# Side-chain changes in a minibinder against a Pseudomonas DUF3077 protein

A methionine lies at the centre of a helical surface on the target, a DUF3077 domain-containing protein from Pseudomonas, with leucines, alanines and glutamates spread around it. A 67-residue minibinder was varied against this surface. All structures and binding outcomes were computed, and none was measured in the laboratory.

Target sequence: MSKTPDPPVTAANIMATPYMPNAMFRVNPQTDTESLLANACESLASASVMLCDFAGMLEGPHRNTLLGIAQVVMLGELAVNQALEHVARLPSP

Starting binder: DKESKLTPSWRVIVRSLTRNIAFLELKIRVLDEEGPSGENEAEKRQIRARIASLEARRQPYLEVEAA

In silico complex, binder last:
């Protein structure tokens, strides 16, 4: 943890273990911005999948609470998605 | 997008939009389980409009992928 102050976050796809050494994203900003956004989108997608899977095991108000949390995560995912479209120069409707 | 293999980002975007649509459809099913009400019908209308917006954002990517 304290031994690699500058790991490639994208390549490692590390689960920001918290604690995070200060091994920050300090590589080429343009290329790494696209990779950073893609990784963030995938991380948020993983969280939303797990939340929806867990909500499927519940009923009633606890299910609604988990679905509400999943919606918040998915709103963040959509914002990252739109930024990724711009950075990657992909067509937008 | 003819560059889909060079930039995996469009795949991430399509998957993300598809997942969001599926989540909104799940919300409609949850509202259906609660039964009809004025509030539930209004919320379902807003959700369907959101789905249509996301489908429109996704469609160009699907057409390029299928070709």
């Amino acid at each position: 943890m304290s031994k690699t102050p500058d790991p490639p976050v994208t390549a490692a796809n590390i689960m920001a273990t918290p604690y995070m050494p200060n091994a920050m994203f300090r590589v080429n900003p343009q290329t790494d911005t696209e990779s950073l956004l893609a990784n963030a989108c995938e991380s948020l997608a993983s969280a939303s999948v797990m939340l929806c899977d867990f909500a499927g095991m519940l009923e009633g108000p606890h299910r609604n609470t988990l679905l509400g949390i999943a919606q918040v995560v998915m709103l963040g995912e959509l914002a990252v998605n739109q930024a990724l479209e711009h950075v990657a120069r992909l067509p937008s409707p | 997008d003819k560059e889909s293999k060079l930039t995996p980002s469009w795949r991430v975007i399509v998957r993300s939009l598809t997942r969001n649509i599926a989540f909104l459809e799940l919300k409609i099913r949850v509202l259906d389980e609660e039964g009809p009400s004025g509030e539930n019908e209004a919320e379902k209308r807003q959700i369907r409009a959101r789905i249509a917006s996301l489908e429109a954002r996704r469609q160009p990517y699907l057409e390029v992928e299928a070709a």

Binder helix 1 ran along the site, from S9 beside target E34, through F23 beside target M74, to E33 beside target R63. Helix 2 contributed L54, R57 and Y61. Each variant was built from and compared with the best design so far, the incumbent. All changes were in the binder, and target residues are identified as such.

## The centre and flanks of the site

The first variant combined R19K, F23L and R57M. R19 and R57 had formed salt bridges with target E77 and E85, respectively, while F23 lay against target C52, L67, A70, Q71 and M74. The variant was predicted to leave the binder far less able to bind and was discarded. No reliable pose emerged, so the losses of the ring and the two arginines could not be weighed separately.

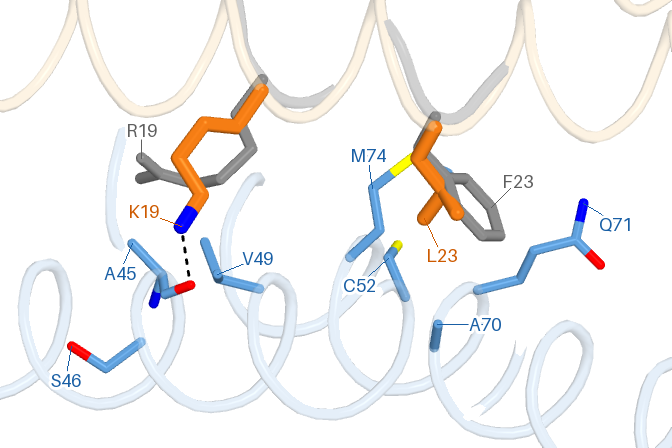
F23L and R19K near target A45, V49, C52 and M74, with old side chains gray, new ones orange and target residues blue. Each close-up shows one of several predicted models, with close polar atoms joined by dashes; only those that persist from model to model count as bonds in the text.

S9M replaced a serine that hydrogen-bonded to target E34 and touched target L84. Taken on its own, it appeared to disfavor predicted binding. Its pose was uncertain, but methionine lacks the hydroxyl and may have been too long for this position.

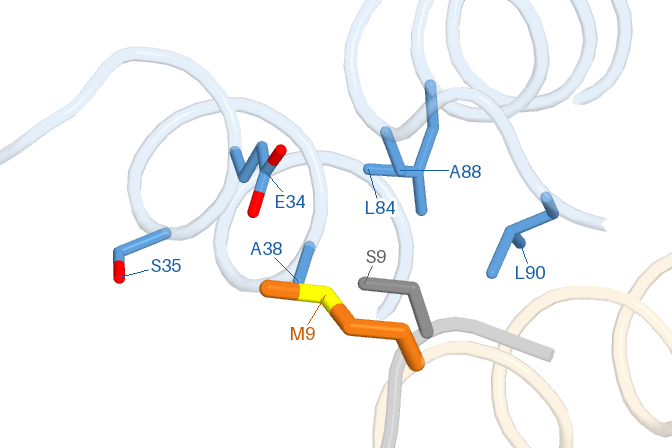
S9M beside target E34, A38 and L84.

N20D, F23W and Y61F altered the asparagine lying on target M74 and L78, the central phenylalanine, and a tyrosine hydrogen-bonded to target E85 and the target P91 backbone. They rendered the modelled binder far less potent, with no dependable placement. A new charge, a larger ring or the missing hydroxyl could each have contributed.

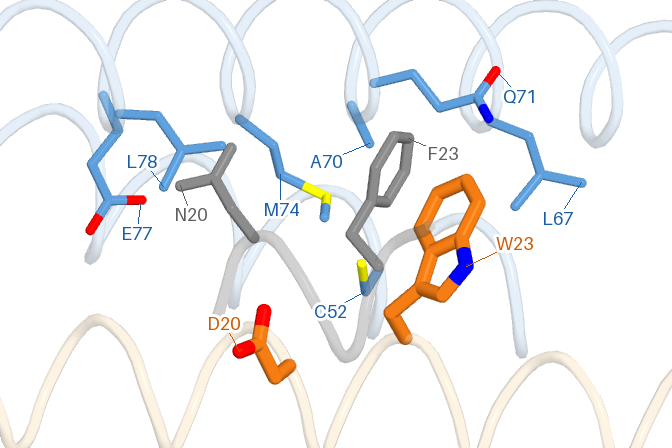
F23W and N20D among target C52, M74, E77 and L78.

W10Q exchanged a tryptophan that rested on target L90. The computed verdict was beneficial, and this variant became the incumbent. Q10 had no persistent contact, S16 replaced I13 in packing against target N81, and Y61 lost its bond to target P91. These shifts did not readily explain the gain, although glutamine may suit an exposed edge better.

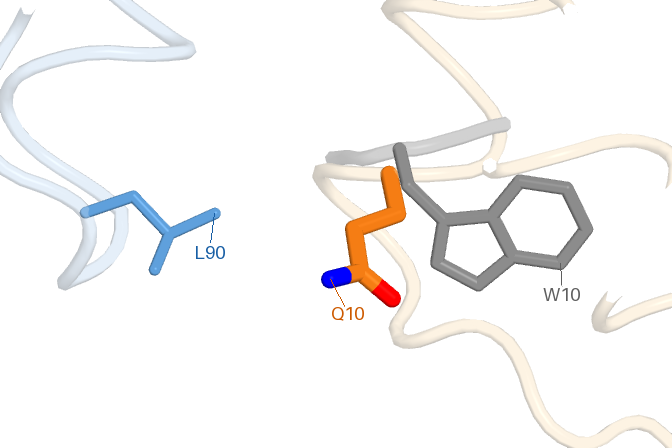
W10Q next to target L90.

V30S replaced a valine in contact with target L67. In terms of predicted binding, it was a step backward from the incumbent. S30 made no lasting contact, and the salt bridge from E33 to target R63 disappeared, suggesting that a nonpolar side chain helped seat this end of helix 1.

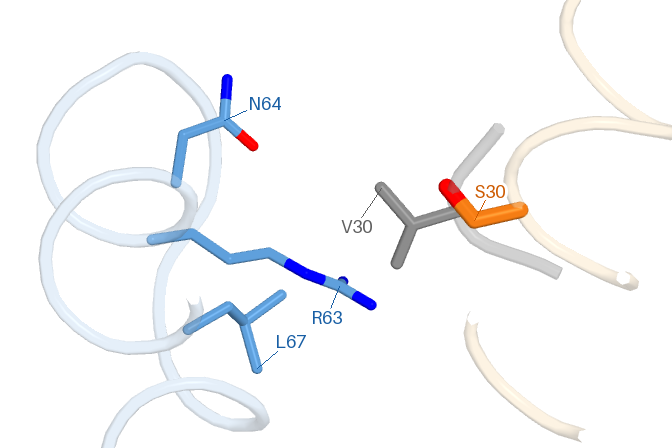
V30S near target R63, N64 and L67.

## Along the face of helix 1

V12T, N20S, L24Y and S53A came together. V12 had touched target A38, C41, E42 and L84, and N20 target M74, while L24 and S53 had no regular partners. The variant was expected to bind better, and all four changes were carried forward. T12 added a hydrogen bond to target E42, S20 touched target M74 and L78, and Y24 reached target M74. A53 stayed off the interface, and Q10 now met target L90. The new bond and fuller cover of the methionine were plausible contributors, but neither was isolated.

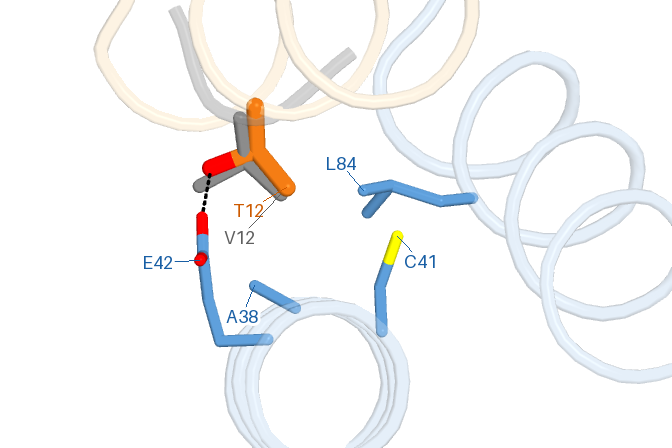
V12T among target A38, C41, E42 and L84.

F23S, V30S and R57V replaced the ring on target M74, a valine grazing target R63, N64 and L67, and the arginine bonded to target N81 and E85. Taken together, they appeared to disfavor predicted binding strongly. No pose could be trusted; the joint removal of nonpolar packing and a salt bridge was a likely cause.

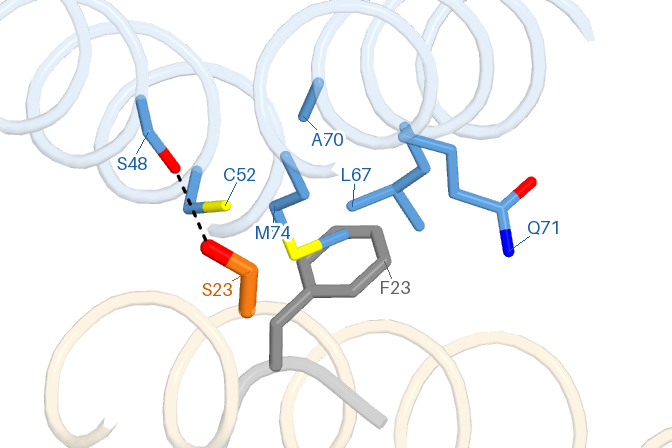
F23S facing target C52, L67, A70 and M74.

The next variant carried S9N, I13Y, L26N and Y61W. S9 and Y61 had hydrogen-bonded to target E34 and E85, respectively, I13 lay on target L84 and E85, and L26 brushed target C52 and L67. The changes rendered the binder far less potent in the prediction and left its position unresolved. Added bulk at 13 or lost hydroxyls at 9 and 61 may have been responsible.

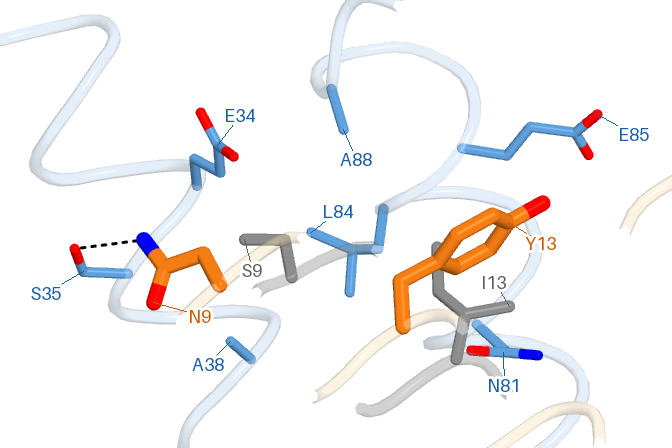
I13Y and S9N near target E34, N81, L84 and E85.

R19K, K27I and I47K changed an arginine contacting target A45 and E77, a lysine hydrogen-bonded to target Q71, and a helix 2 isoleucine with no steady partner. The computed verdict was beneficial, and the set entered the incumbent. K19 kept the arginine's contacts, touched target V49 and hydrogen-bonded to target S48. I27 lay against target L67, K47 only skimmed target Q71, and Q10 left target L90. A better fit at 19 or nonpolar packing at 27 could explain the gain. R19K had also been in the first variant, which suggested that its companions caused that loss.

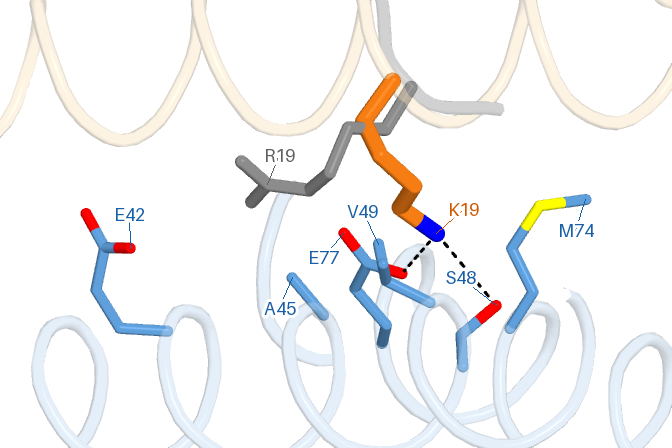
R19K among target A45, S48, V49 and E77.

## Helix 2 and the rim of the hydrophobic patch

Y61D replaced the tyrosine hydrogen-bonded to target E85. For predicted binding, it was a large step backward. The model gave no reliable pose, but a short carboxylate would be unlikely to keep that bond and might repel the glutamate.

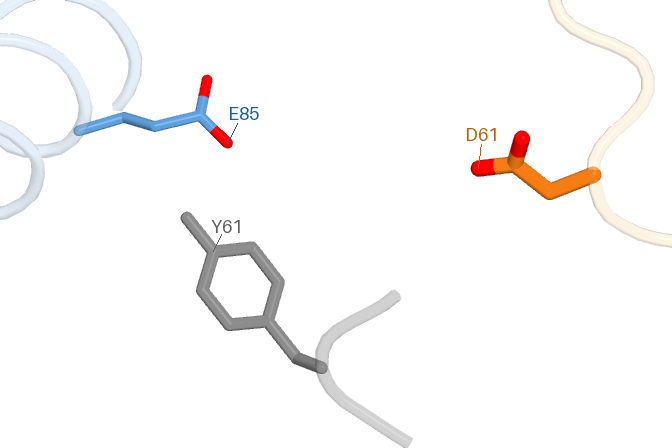
Y61D beside target E85, with the variant laid onto the earlier design's pose.

V30I enlarged the valine resting on target R63 and L67. The variant was predicted to leave the binder about as able to bind, so V30 stayed. I30 met those residues only lightly, L26 lost its packing on target C52, and binder E34 lost its hydrogen bond to target N64. The position seemed to tolerate another branched nonpolar residue better than serine.

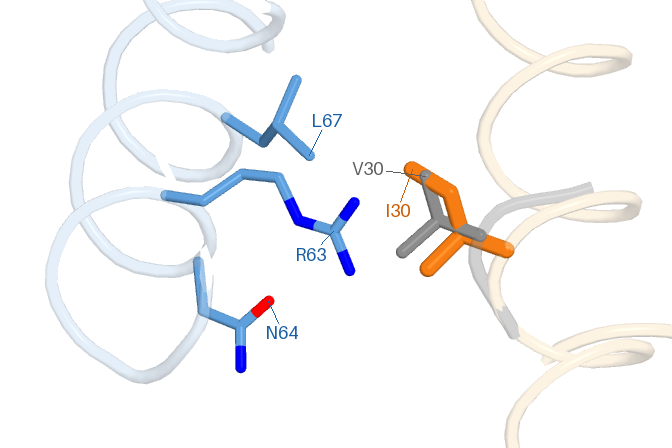
V30I alongside target R63, N64 and L67.

L26D, R50M and R57P altered a leucine on target C52, an arginine just reaching target Q71 and L75, and the arginine bonded to target N81 and E85. As a group, they appeared to disfavor computed binding heavily, and no clear pose remained. Proline would remove the salt bridge and could distort helix 2, although the charge at 26 was also suspect.

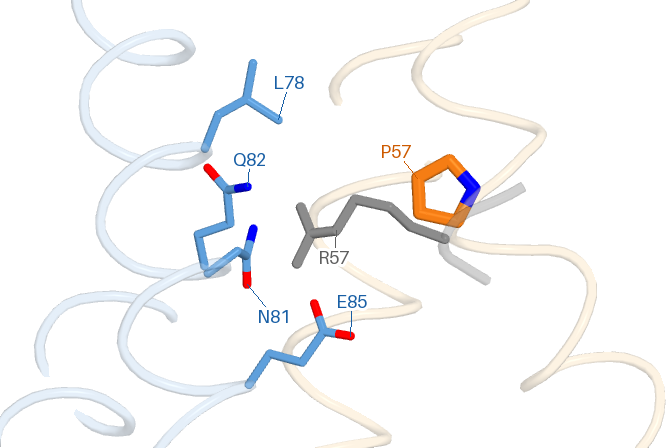
R57P near target L78, N81 and E85.

Y24E replaced the tyrosine covering target M74. It rendered the modelled binder less potent. E24 still touched the methionine, while binder E34 lost its bond to target N64. A carboxylate was probably a poorer neighbour than an aromatic ring for the nonpolar methionine side chain.

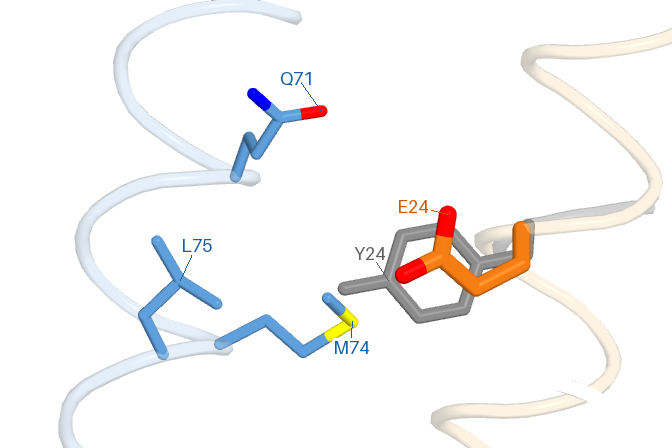
Y24E beside target Q71, M74 and L75.

## The ends of helix 1 and the surface around target L67

S9D, I27V and E34V changed the serine bonded to target E34, the isoleucine on target L67 and the binder glutamate bonded to target N64. The computed verdict was strongly detrimental. The pose was undetermined; repulsion between D9 and target E34 was one possible cause, inseparable from the other changes.

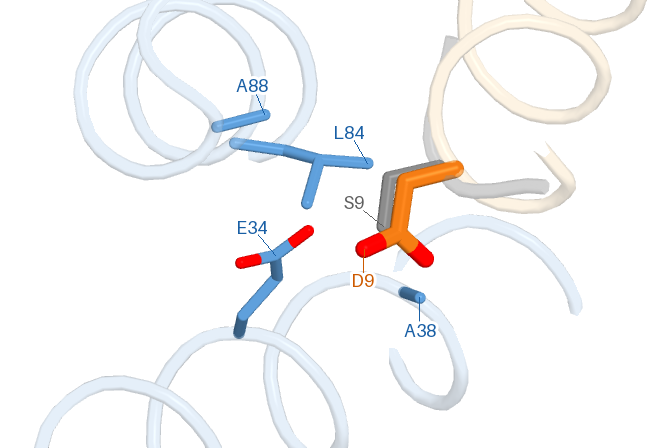
S9D near target E34, A38 and L84.

L17I, Y24L and I27A altered side chains lying on target N81, M74 and L67, respectively. In predicted binding, the variant fell behind the incumbent. L24 still met target M74, but I17 only grazed target N81, A27 had no consistent contact, and the I13 backbone lost its hydrogen bond to target N81. Looser packing along the helix probably accounted for the decline.

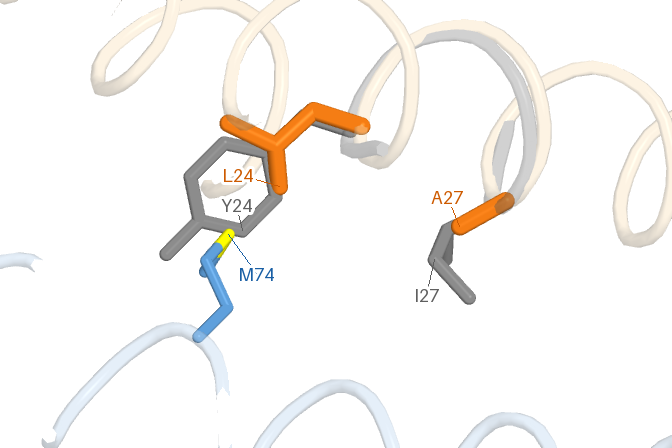
Y24L and I27A with target M74, the old binder laid onto the new pose.

I27Y, E33R and E34F replaced the binder's partners for target L67, R63 and N64, respectively. The variant was expected to be far less able to bind. Y27 shifted to target C52 and Q71, R33 bonded to the target G56 backbone, and F34 lay on target R63 and L67. K19 and S20 gained polar contacts, but T12 lost its bond to target E42 and its packing on target C41. Added bulk and the loss of the salt bridge to target R63 may have displaced the helix.

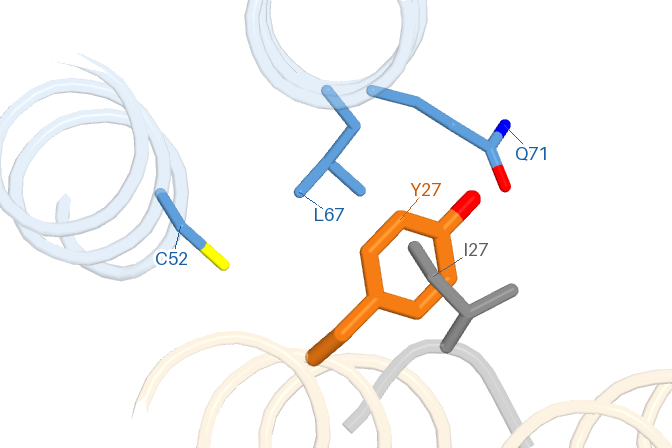
I27Y among target C52, L67 and Q71.

## The surface around target M74 and E77

K19R, S20A and L26E changed the lysine bonded to target S48 and E77, the serine on target M74 and L78, and the leucine on target C52. Together they appeared to disfavor predicted binding sharply. A20 kept the serine's contacts and R19 kept the salt bridge, but R19 lost target S48 and V49, and E26 found no stable partner. Positions 19 and 26 were therefore the likelier causes.

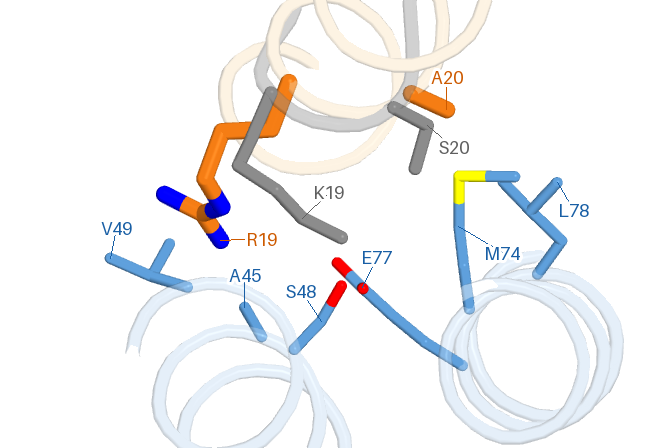
K19R and S20A near target S48, V49, M74 and E77.

I13V, S16A, L17S and F23L altered three residues that contacted target N81, along with the ring on target C52, A70, Q71 and M74. They rendered the binder far less potent in the model, without a credible pose. Smaller side chains and the loss of the S16 hydroxyl, which had bonded to target E77 and N81, may all have mattered.

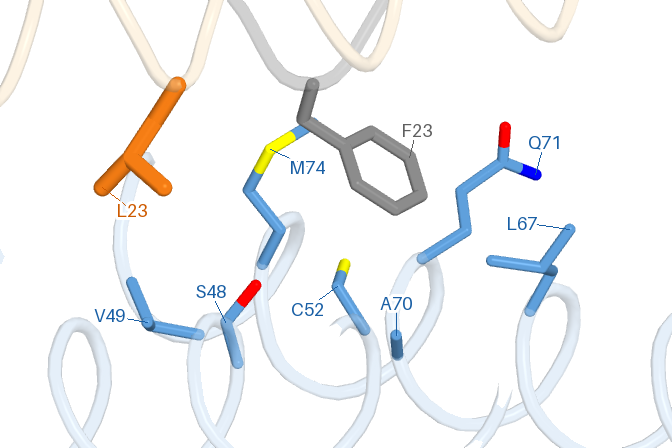
F23L near target C52, A70, Q71 and M74, with the variant laid onto the earlier design's pose.

S20A, F23M and I27L replaced the serine and phenylalanine on target M74 and the isoleucine on target L67. The computed verdict was strongly detrimental. Yet most contacts survived: M23 lost only target Q71, which L27 picked up, and binder E34 lost its bond to target N64. The contacts did not explain so large a drop, though side-chain shape may have played a part.

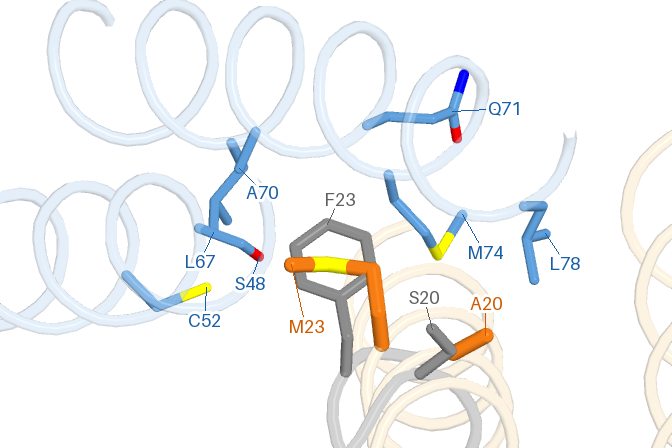
F23M and S20A among target C52, A70, M74 and L78.

## The resulting interface

The best design was the incumbent established by R19K, K27I and I47K, which also carried W10Q, V12T, N20S, L24Y and S53A. It was predicted to bind far better than the starting binder, and its interface was modelled with confidence.

Final binder: DKESKLTPSQRTIVRSLTKSIAFYELIIRVLDEEGPSGENEAEKRQKRARIAALEARRQPYLEVEAA

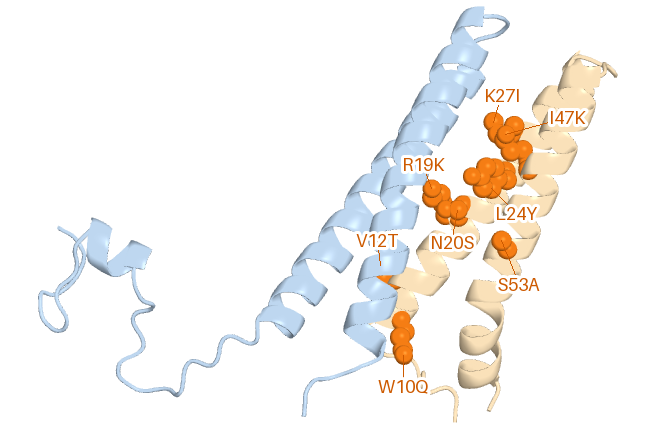
The final complex, with the target pale blue, the binder pale orange and side chains that differ from the start as orange spheres.

The predictions favored a helix that covered the target's nonpolar patch and supplied polar partners on either side. At the centre, this meant F23 against target C52, A70, Q71 and M74, a small S20 and aromatic Y24 beside the methionine, and nonpolar residues at 26, 27 and 30 over target C52 and L67. Every variant that replaced F23 fared far worse, although each included other changes.

Around that core, the favored design placed the hydroxyls of S9, T12, S16 and Y61 against target E34, E42, E77 and E85, respectively. R15, K19 and R57 formed salt bridges with target E42, E77 and E85, while binder E33 and E34 met target R63 and N64. I13 and L54 added packing on target L84 and L78.

Single changes argued against methionine at 9, tryptophan at 10, serine at 30 and acidic residues at 24 or 61. Combined changes cautioned, less specifically, against polar or acidic residues at 26, removal of R57 and charge reversal at 33.